A methionine followed by two prolines marks the binding site on this target, a bacterial ATP-binding cassette domain-containing protein, shown here possibly as a single domain.

Target sequence: MNLLAVRDLVVGWERPVAGPLSFSVGRGEIVALAGPNGAGKSTVFAALAGEGHVFSGEPSLAPGLRLGFQTQGMPPLEGLPLCGRDLLGLTGAVPAGLPPWLERCLDRRLDRLSGGQRQYLALWAILMAPADVLLLDEPTNNLDAAGLAHLSGVLRERAAAGAGILLVSHDADFVAGLGARSVELTPRPPSLPGGMGAAAAQEGALP

Starting minibinder, 66 residues: PKKVLLKELWELIMSVFAELKEKYRGKLEAAGEETLEAVEEEIRIENLPMLREKLRQRLDSIENNQ

Folding the sequences together gives this model.
């Protein structure tokens, strides 16, 4: 059944930025949040993470749900004496299944890995943590074809094991290859006196 | 629901190690270039359990506030 559900979700910061949006994520389901740049996809993810402001449609979460939430970005790591194995241990992510070229580097310091190695390892720290739902924000960025194939296989394995997955990716072929159900986020019109919402009301589609 | 957010994990890690760099400043300053890595490794080993406990406490706090 549903692990995560939203109905008419509207989110933003000082003002609404994204929504209304309705969707659910069930066990074993891979859902892709689609839409043009500027439609508020990152704001939806932020709201699901508990940031920003929910103006309506508060998310419904299964009791006891564990969320794994991967976001883009990495702090400066120079001088940080942690290795990859330490990072995985902190989240409880299992190292089994890592590509050999990354598994061999688990005991190297993070500041001695390439950017691509650090990025995939940081993704792995969430991807393979004990979680019921994974929220992945552009996990395909900067991956070559081999990395994309590996990630696709892992996502399918996590879904087959009962995880729910919500992701944003600009790689349309990757999303199609996963067989992900697509949920469209349409841009909100600018807030204007007396003119608000005419186009949005006419388009009131649910996925 | 318990949440493991990568951004917050990085923030916690960086905050803890900023404090540790200050706590161990004398030992780090006494280390030469050739021994600095060994001193940093010692700091990691001595404090990794504390970092794990801080993360565990953060997760428990979030759960209790649900």
């Amino acid at each position: 059944m549903n692990l995560l559900a939203v109905r008419d979700l509207v989110v933003g910061w000082e003002r609404p930025v994204a929504g209304p949006l309705s969707f659910s994520v069930g066990r074993g389901e891979i859902v892709a949040l689609a839409g043009p740049n500027g439609a508020g996809k990152s704001t939806v993810f932020a709201a699901l993470a508990g940031e920003g402001h929910v103006f309506s449609g508060e998310p419904s979460l299964a009791p006891g749900l564990r969320l794994g939430f991967q976001t883009q970005g990495m702090p400066p790591l120079e001088g940080l004496p942690l290795c990859g194995r330490d990072l995985l241990g902190l989240t409880g992510a299992v190292p089994a299944g890592l590509p050999p070229w990354l598994e061999r580097c688990l005991d190297r310091r993070l500041d001695r890995l390439s950017g691509g190695q650090r990025q995939y390892l940081a993704l792995w720290a969430i991807l393979m943590a004990p979680a019921d739902v994974l929220l992945l924000d552009e996990p395909t960025n900067n991956l070559d074809a081999a990395g994309l194939a590996h990630l696709s296989g892992v996502l399918r394995e996590r879904a087959a094991a009962g995880a729910g997955i919500l992701l944003v990716s600009h790689d349309a072929d990757f999303v199609a290859g996963l067989g992900a159900r697509s949920v469209e986020l349409t841009p909100r019109p600018p807030s204007l006196p007396g003119g608000m919402g005419a186009a949005a009301a006419q388009e009131g589609a649910l996925p | 629901p318990k949440k493991v957010l990568l951004k917050e994990l990085w923030e916690l890690i960086m905050s803890v190690f900023a404090e540790l760099k200050e706590k161990y400043r004398g030992k780090l300053e006494a280390a030469g270039e050739e021994t600095l890595e060994a001193v940093e490794e010692e700091i990691r080993i001595e404090n990794l359990p504390m970092l794990r406990e801080k993360l565990r406490q953060r997760l428990d706090s979030i759960e209790n506030n649900q």

That methionine is the target's Met74, in a loop beside the binder's first helix. The binder also pairs a short strand with the target's Leu65 to Phe69 and rests a second helix against the target's Asp86 and Leu90. All structures and binding outcomes here are computed, and none has been checked by experiment. Each design is made from the baseline, the best design so far.

Problem: Binder Glu41, in the second helix, has no steady contact with the target. Is E41K expected to keep, gain or lose binding?

Solution: It is likely to lose binding. The lysine finds no lasting partner either, so the contacts do not explain the cost of reversing this charge.

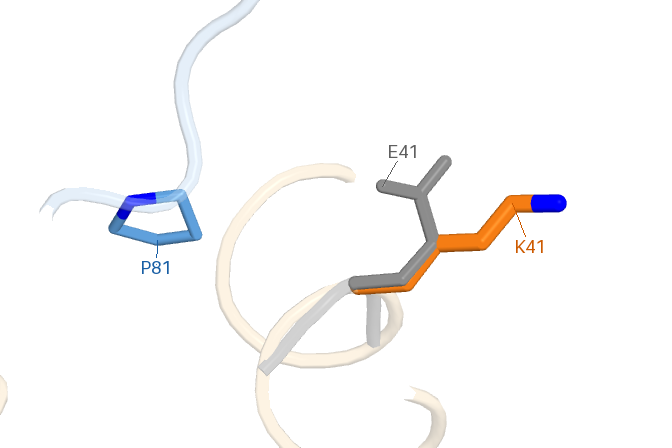
E41K is shown near target Pro81, with the old side chain gray, the new one orange and the target blue. The close-ups each come from a single predicted structure, whose polar contacts are dashed; the text counts only contacts that most of the models share.

Problem: Binder Leu48, in the second helix, rests against target Asp86. After L48W, is the binder predicted to bind more or less avidly?

Solution: Less avidly, it seems. Tryptophan keeps that contact and reaches target Leu82, while binder Arg44 gains a hydrogen bond to the backbone of target Pro81. Despite these additions, the ring may be too bulky to sit comfortably.

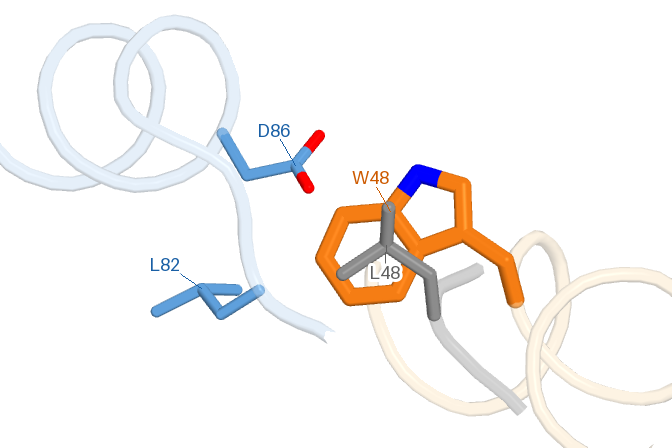
L48W is shown with target Leu82 and Asp86, the old binder laid onto the new pose.

Problem: Pro1, at the binder's tip, touches target Leu61 and Leu65. How would you rate P1M for predicted binding?

Solution: Harmful, most likely. Methionine keeps target Leu61 and trades Leu65 for Leu67, and binder Arg44 again bonds to the backbone of target Pro81. Proline's rigidity may help settle the start of the strand.

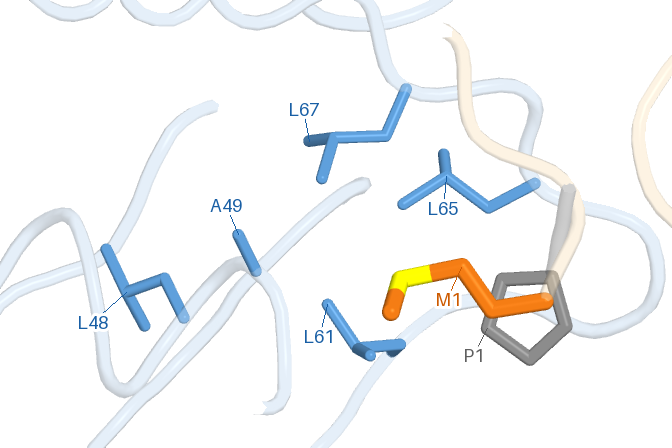
P1M is shown with target Ala49, Leu61, Leu65 and Leu67.

Problem: L48V puts a smaller side chain where binder Leu48 meets target Asp86. Should we expect binding to be kept, gained or lost?

Solution: Some binding is likely to be lost. Valine still touches target Asp86, but it is shorter and less suited to a helix. With tryptophan also worse, leucine seems to have the best size and shape of those tried.

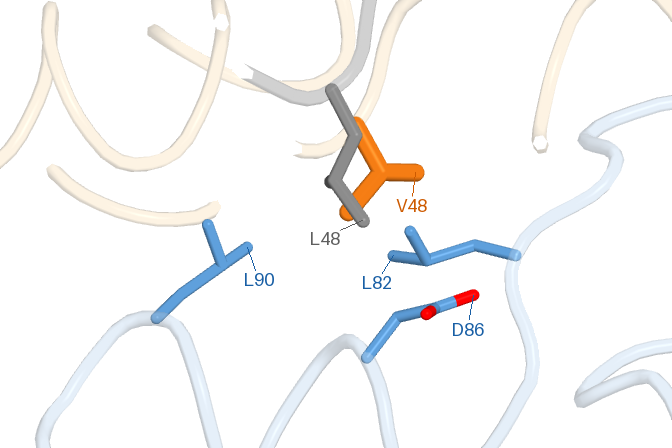
L48V is shown with target Leu82, Asp86 and Leu90.

Problem: Binder Trp10, in the first helix, lies among target Met74, Pro75, Leu77, Leu87 and Leu110. Does W10Y make the modelled binding more or less avid?

Solution: Far less avid, it seems. Tyrosine retains only target Pro75. Binder Ile13 also loses target Leu80, and binder Met14 loses Pro75. New contacts from binder Lys2 to target Arg66 and binder Arg44 to target Pro81 do not compensate. The smaller, more polar ring probably cannot fill this hydrophobic pocket.

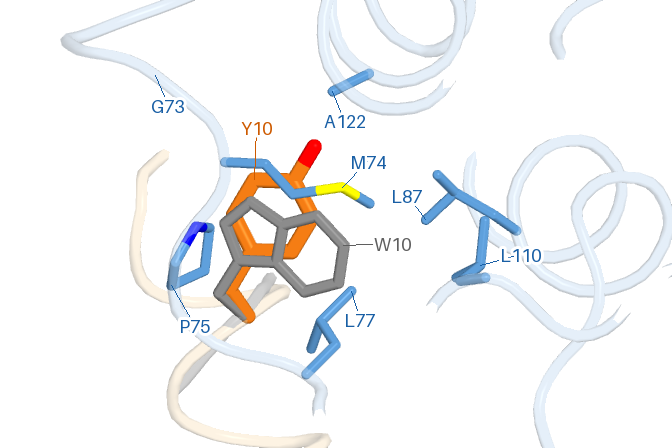
W10Y is shown with target Met74, Pro75, Leu77, Leu87 and Leu110.

Problem: Binder Ser61 sits in a loop near the chain's end, with no stable hold on the target. How does S61Y rate for predicted binding?

Solution: Beneficial, most likely, and this design becomes the baseline. Tyrosine makes no steady contact in this structure either, and binder Lys3 loses its hydrogen bond to the backbone of target Ala49. The contacts leave the gain unexplained.

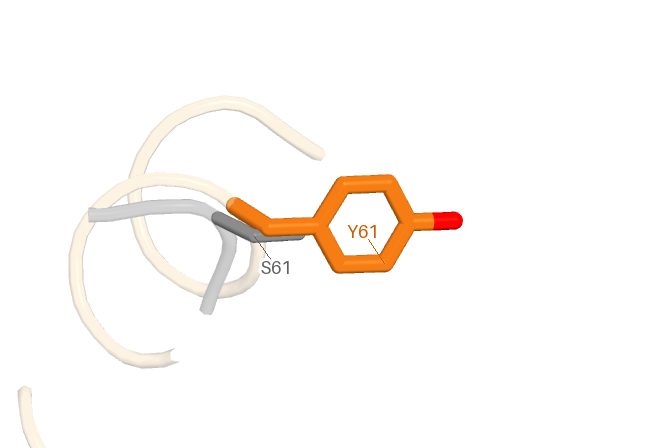
S61Y is shown with no target residue close enough to draw.

Problem: Binder Leu6 begins the first helix, shares a backbone hydrogen bond with target Phe69 and touches Gln70, Ala122 and Ile126. Is L6S expected to keep, gain or lose binding?

Solution: It is likely to keep it, and the baseline retains leucine. Serine preserves the backbone pairing and the contact with target Ile126, and adds hydrogen bonds to target Thr71 and the Phe69 backbone. Neighboring contacts shift too, but the new polar bonds plausibly offset the lost packing.

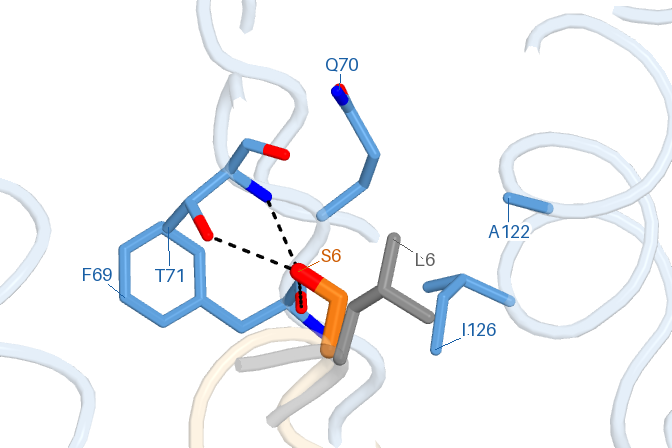
L6S is shown with target Phe69, Gln70, Thr71, Ala122 and Ile126.

Problem: Binder Ile13, in the first helix, nestles against target Leu80, Leu82 and Leu90. After I13V, is the binder predicted to bind more or less avidly?

Solution: Much less avidly, it seems. Valine reaches only target Leu80, while binder Lys3 loses target Phe69 and binder Lys7 loses its backbone hydrogen bond to target Thr71. Removing just one carbon apparently leaves a gap in the leucine cluster.

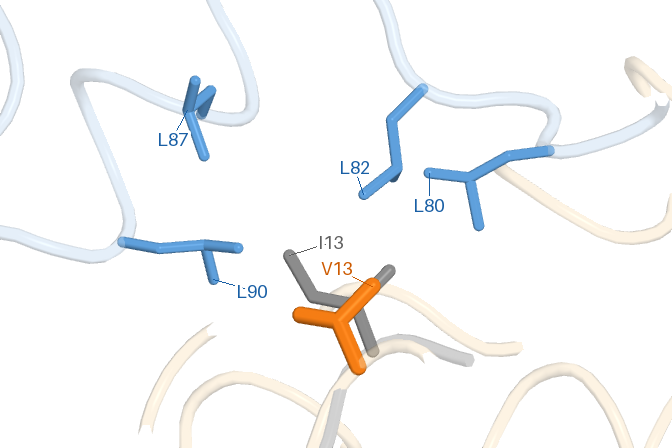
I13V is shown with target Leu80, Leu82, Leu87 and Leu90.

Problem: In the baseline, Leu5 of the binder's strand touches target Ala49 and Phe69. What rating would you give L5V for modelled binding?

Solution: Beneficial, most likely, so the baseline becomes S61Y+L5V. Valine gives up target Ala49 but keeps Phe69, and binder Lys7 now leans on target Thr71. Side chains that branch next to the backbone favor strands, so valine may steady the pairing.

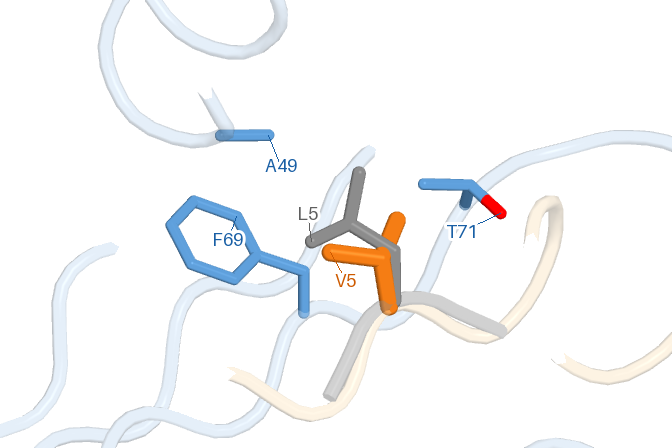
L5V is shown with target Ala49, Phe69 and Thr71.

Problem: Binder Phe17, in the first helix, covers target Leu80, Pro81 and Leu82. Would you expect F17Y to keep, gain or lose binding?

Solution: It is likely to lose binding. Tyrosine touches target Gly79 and hydrogen bonds to its backbone, keeping Leu80 and Pro81 but leaving Leu82. The new bond may not repay the cost of drawing a hydroxyl out of water.

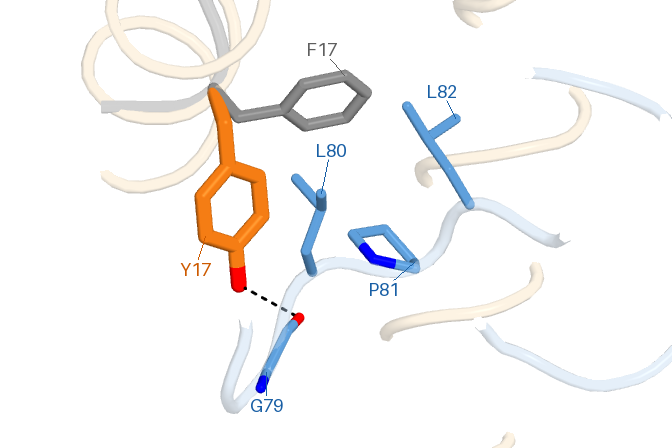
F17Y is shown with target Gly79, Leu80, Pro81 and Leu82.

Problem: I13E places glutamate where binder Ile13 meets target Leu80, Leu82 and Leu90. Is the predicted binding more or less avid?

Solution: Far less avid, it seems. The binder cannot be placed reliably on the target, so there are no new contacts to read. Burying a charge among leucines is probably costly, and together with I13V this suggests that both hydrophobicity and reach matter.

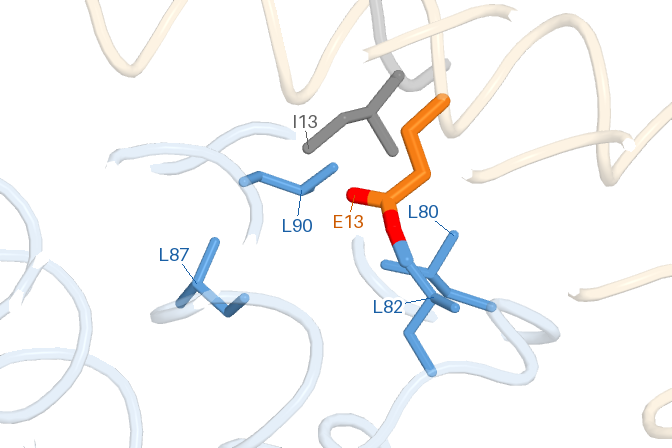
I13E is shown with target Leu80, Leu82, Leu87 and Leu90.

Problem: Binder Asn47, in the second helix, has no lasting partner on the target. How would you rate N47L for predicted binding?

Solution: Beneficial, most likely, making S61Y+L5V+N47L the baseline. Leucine settles against target Pro81 and Leu82. Among other shifts, binder Ile43 reaches target Pro81, and binder Phe17 trades target Leu82 for Gly79. The edit probably extends the binder's hydrophobic cover over this loop.

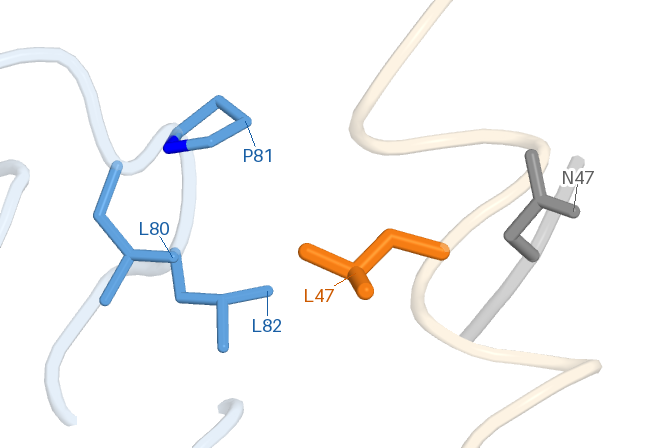
N47L is shown with target Leu80, Pro81 and Leu82.

Problem: Ile62, in the binder's end loop, now touches target Arg66, Pro130 and Ala131. Is I62L expected to keep, gain or lose binding?

Solution: It is likely to keep it, and the baseline stands. Leucine makes no steady contact, and binder Tyr61 loses a hydrogen bond it has by now formed to the backbone of target Leu90. These loop contacts may therefore contribute little.

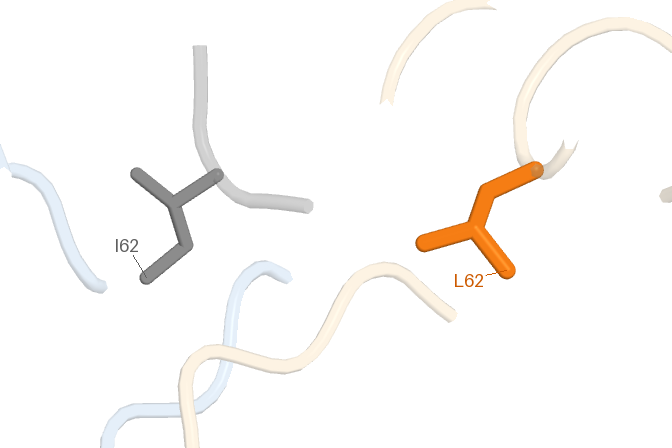
I62L is shown with the old binder laid onto the new pose and no target residue near enough to draw.

Problem: Val4, in the binder's strand, pairs its backbone with target Leu67 and Phe69 and touches Thr91 and Ile126. After V4T, is binding more or less avid?

Solution: Apparently neither; predicted binding looks unchanged, and valine stays. Threonine loses target Thr91 but keeps Ile126 and the backbone pairing. Its similar branched shape probably serves the strand about as well.

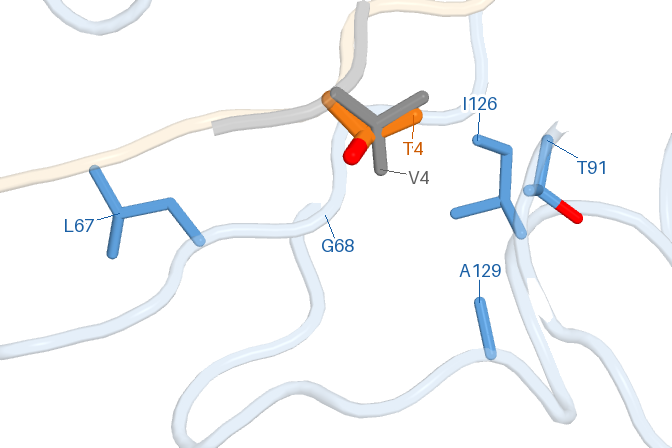
V4T is shown with target Leu67, Gly68, Thr91, Ile126 and Ala129.

Problem: Binder Leu47 lies against target Pro81 and Leu82. How does L47M rate for modelled binding?

Solution: Neutral, most likely, so leucine stays. Methionine keeps target Leu82 and exchanges Pro81 for Leu80. Either hydrophobic side chain seems able to cover a patch that asparagine leaves untouched.

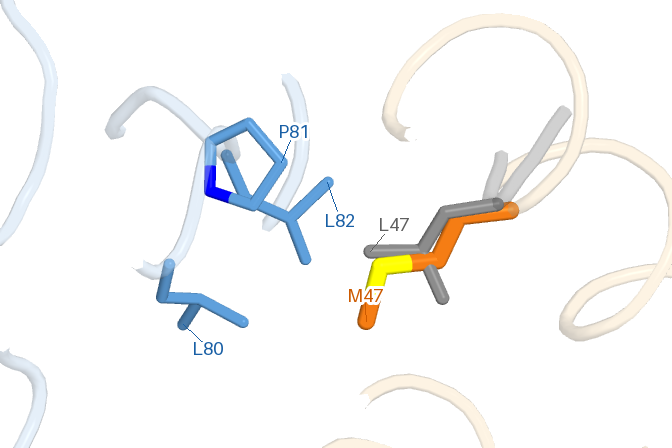
L47M is shown with target Leu80, Pro81 and Leu82.

The best design overall is S61Y+L5V+N47L, which has a confidently modelled interface and is predicted to bind far better than the start.

Final sequence: PKKVVLKELWELIMSVFAELKEKYRGKLEAAGEETLEAVEEEIRIELLPMLREKLRQRLDYIENNQ

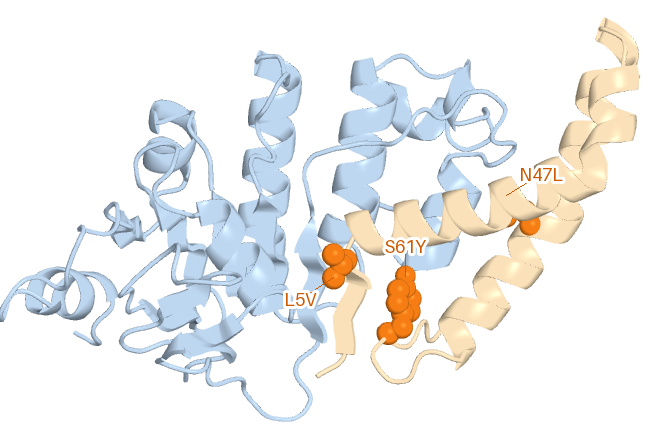
The final complex is shown with the target pale blue, the binder pale orange and the side chains of S61Y+L5V+N47L as orange spheres.

The predictions favor a binder whose first helix fills the target's hydrophobic surface: a large aromatic Trp10 beside target Met74, a nonpolar Ile13 long enough to span the target's leucines, and Phe17, without a hydroxyl, over target Leu80 and Pro81. On the second helix they favor leucine or methionine at 47 and leucine at 48.

In the binder's strand, the predictions favor valine at 5 and accept valine or threonine at 4, with leucine or serine following at 6, all preserving the backbone pairing. They also prefer binder Tyr61 to serine and Glu41 to lysine, for unclear reasons. Salt bridges from binder Glu37, Glu40 and Arg44 to target Arg112, Arg109 and Asp86, respectively, remain in the final design, though no edit tests them.

Methionine in place of binder Pro1 looks unfavorable, as does tryptophan or valine at 48. Above all, the predictions advise against shrinking binder Trp10 or Ile13, or placing a charge at 13.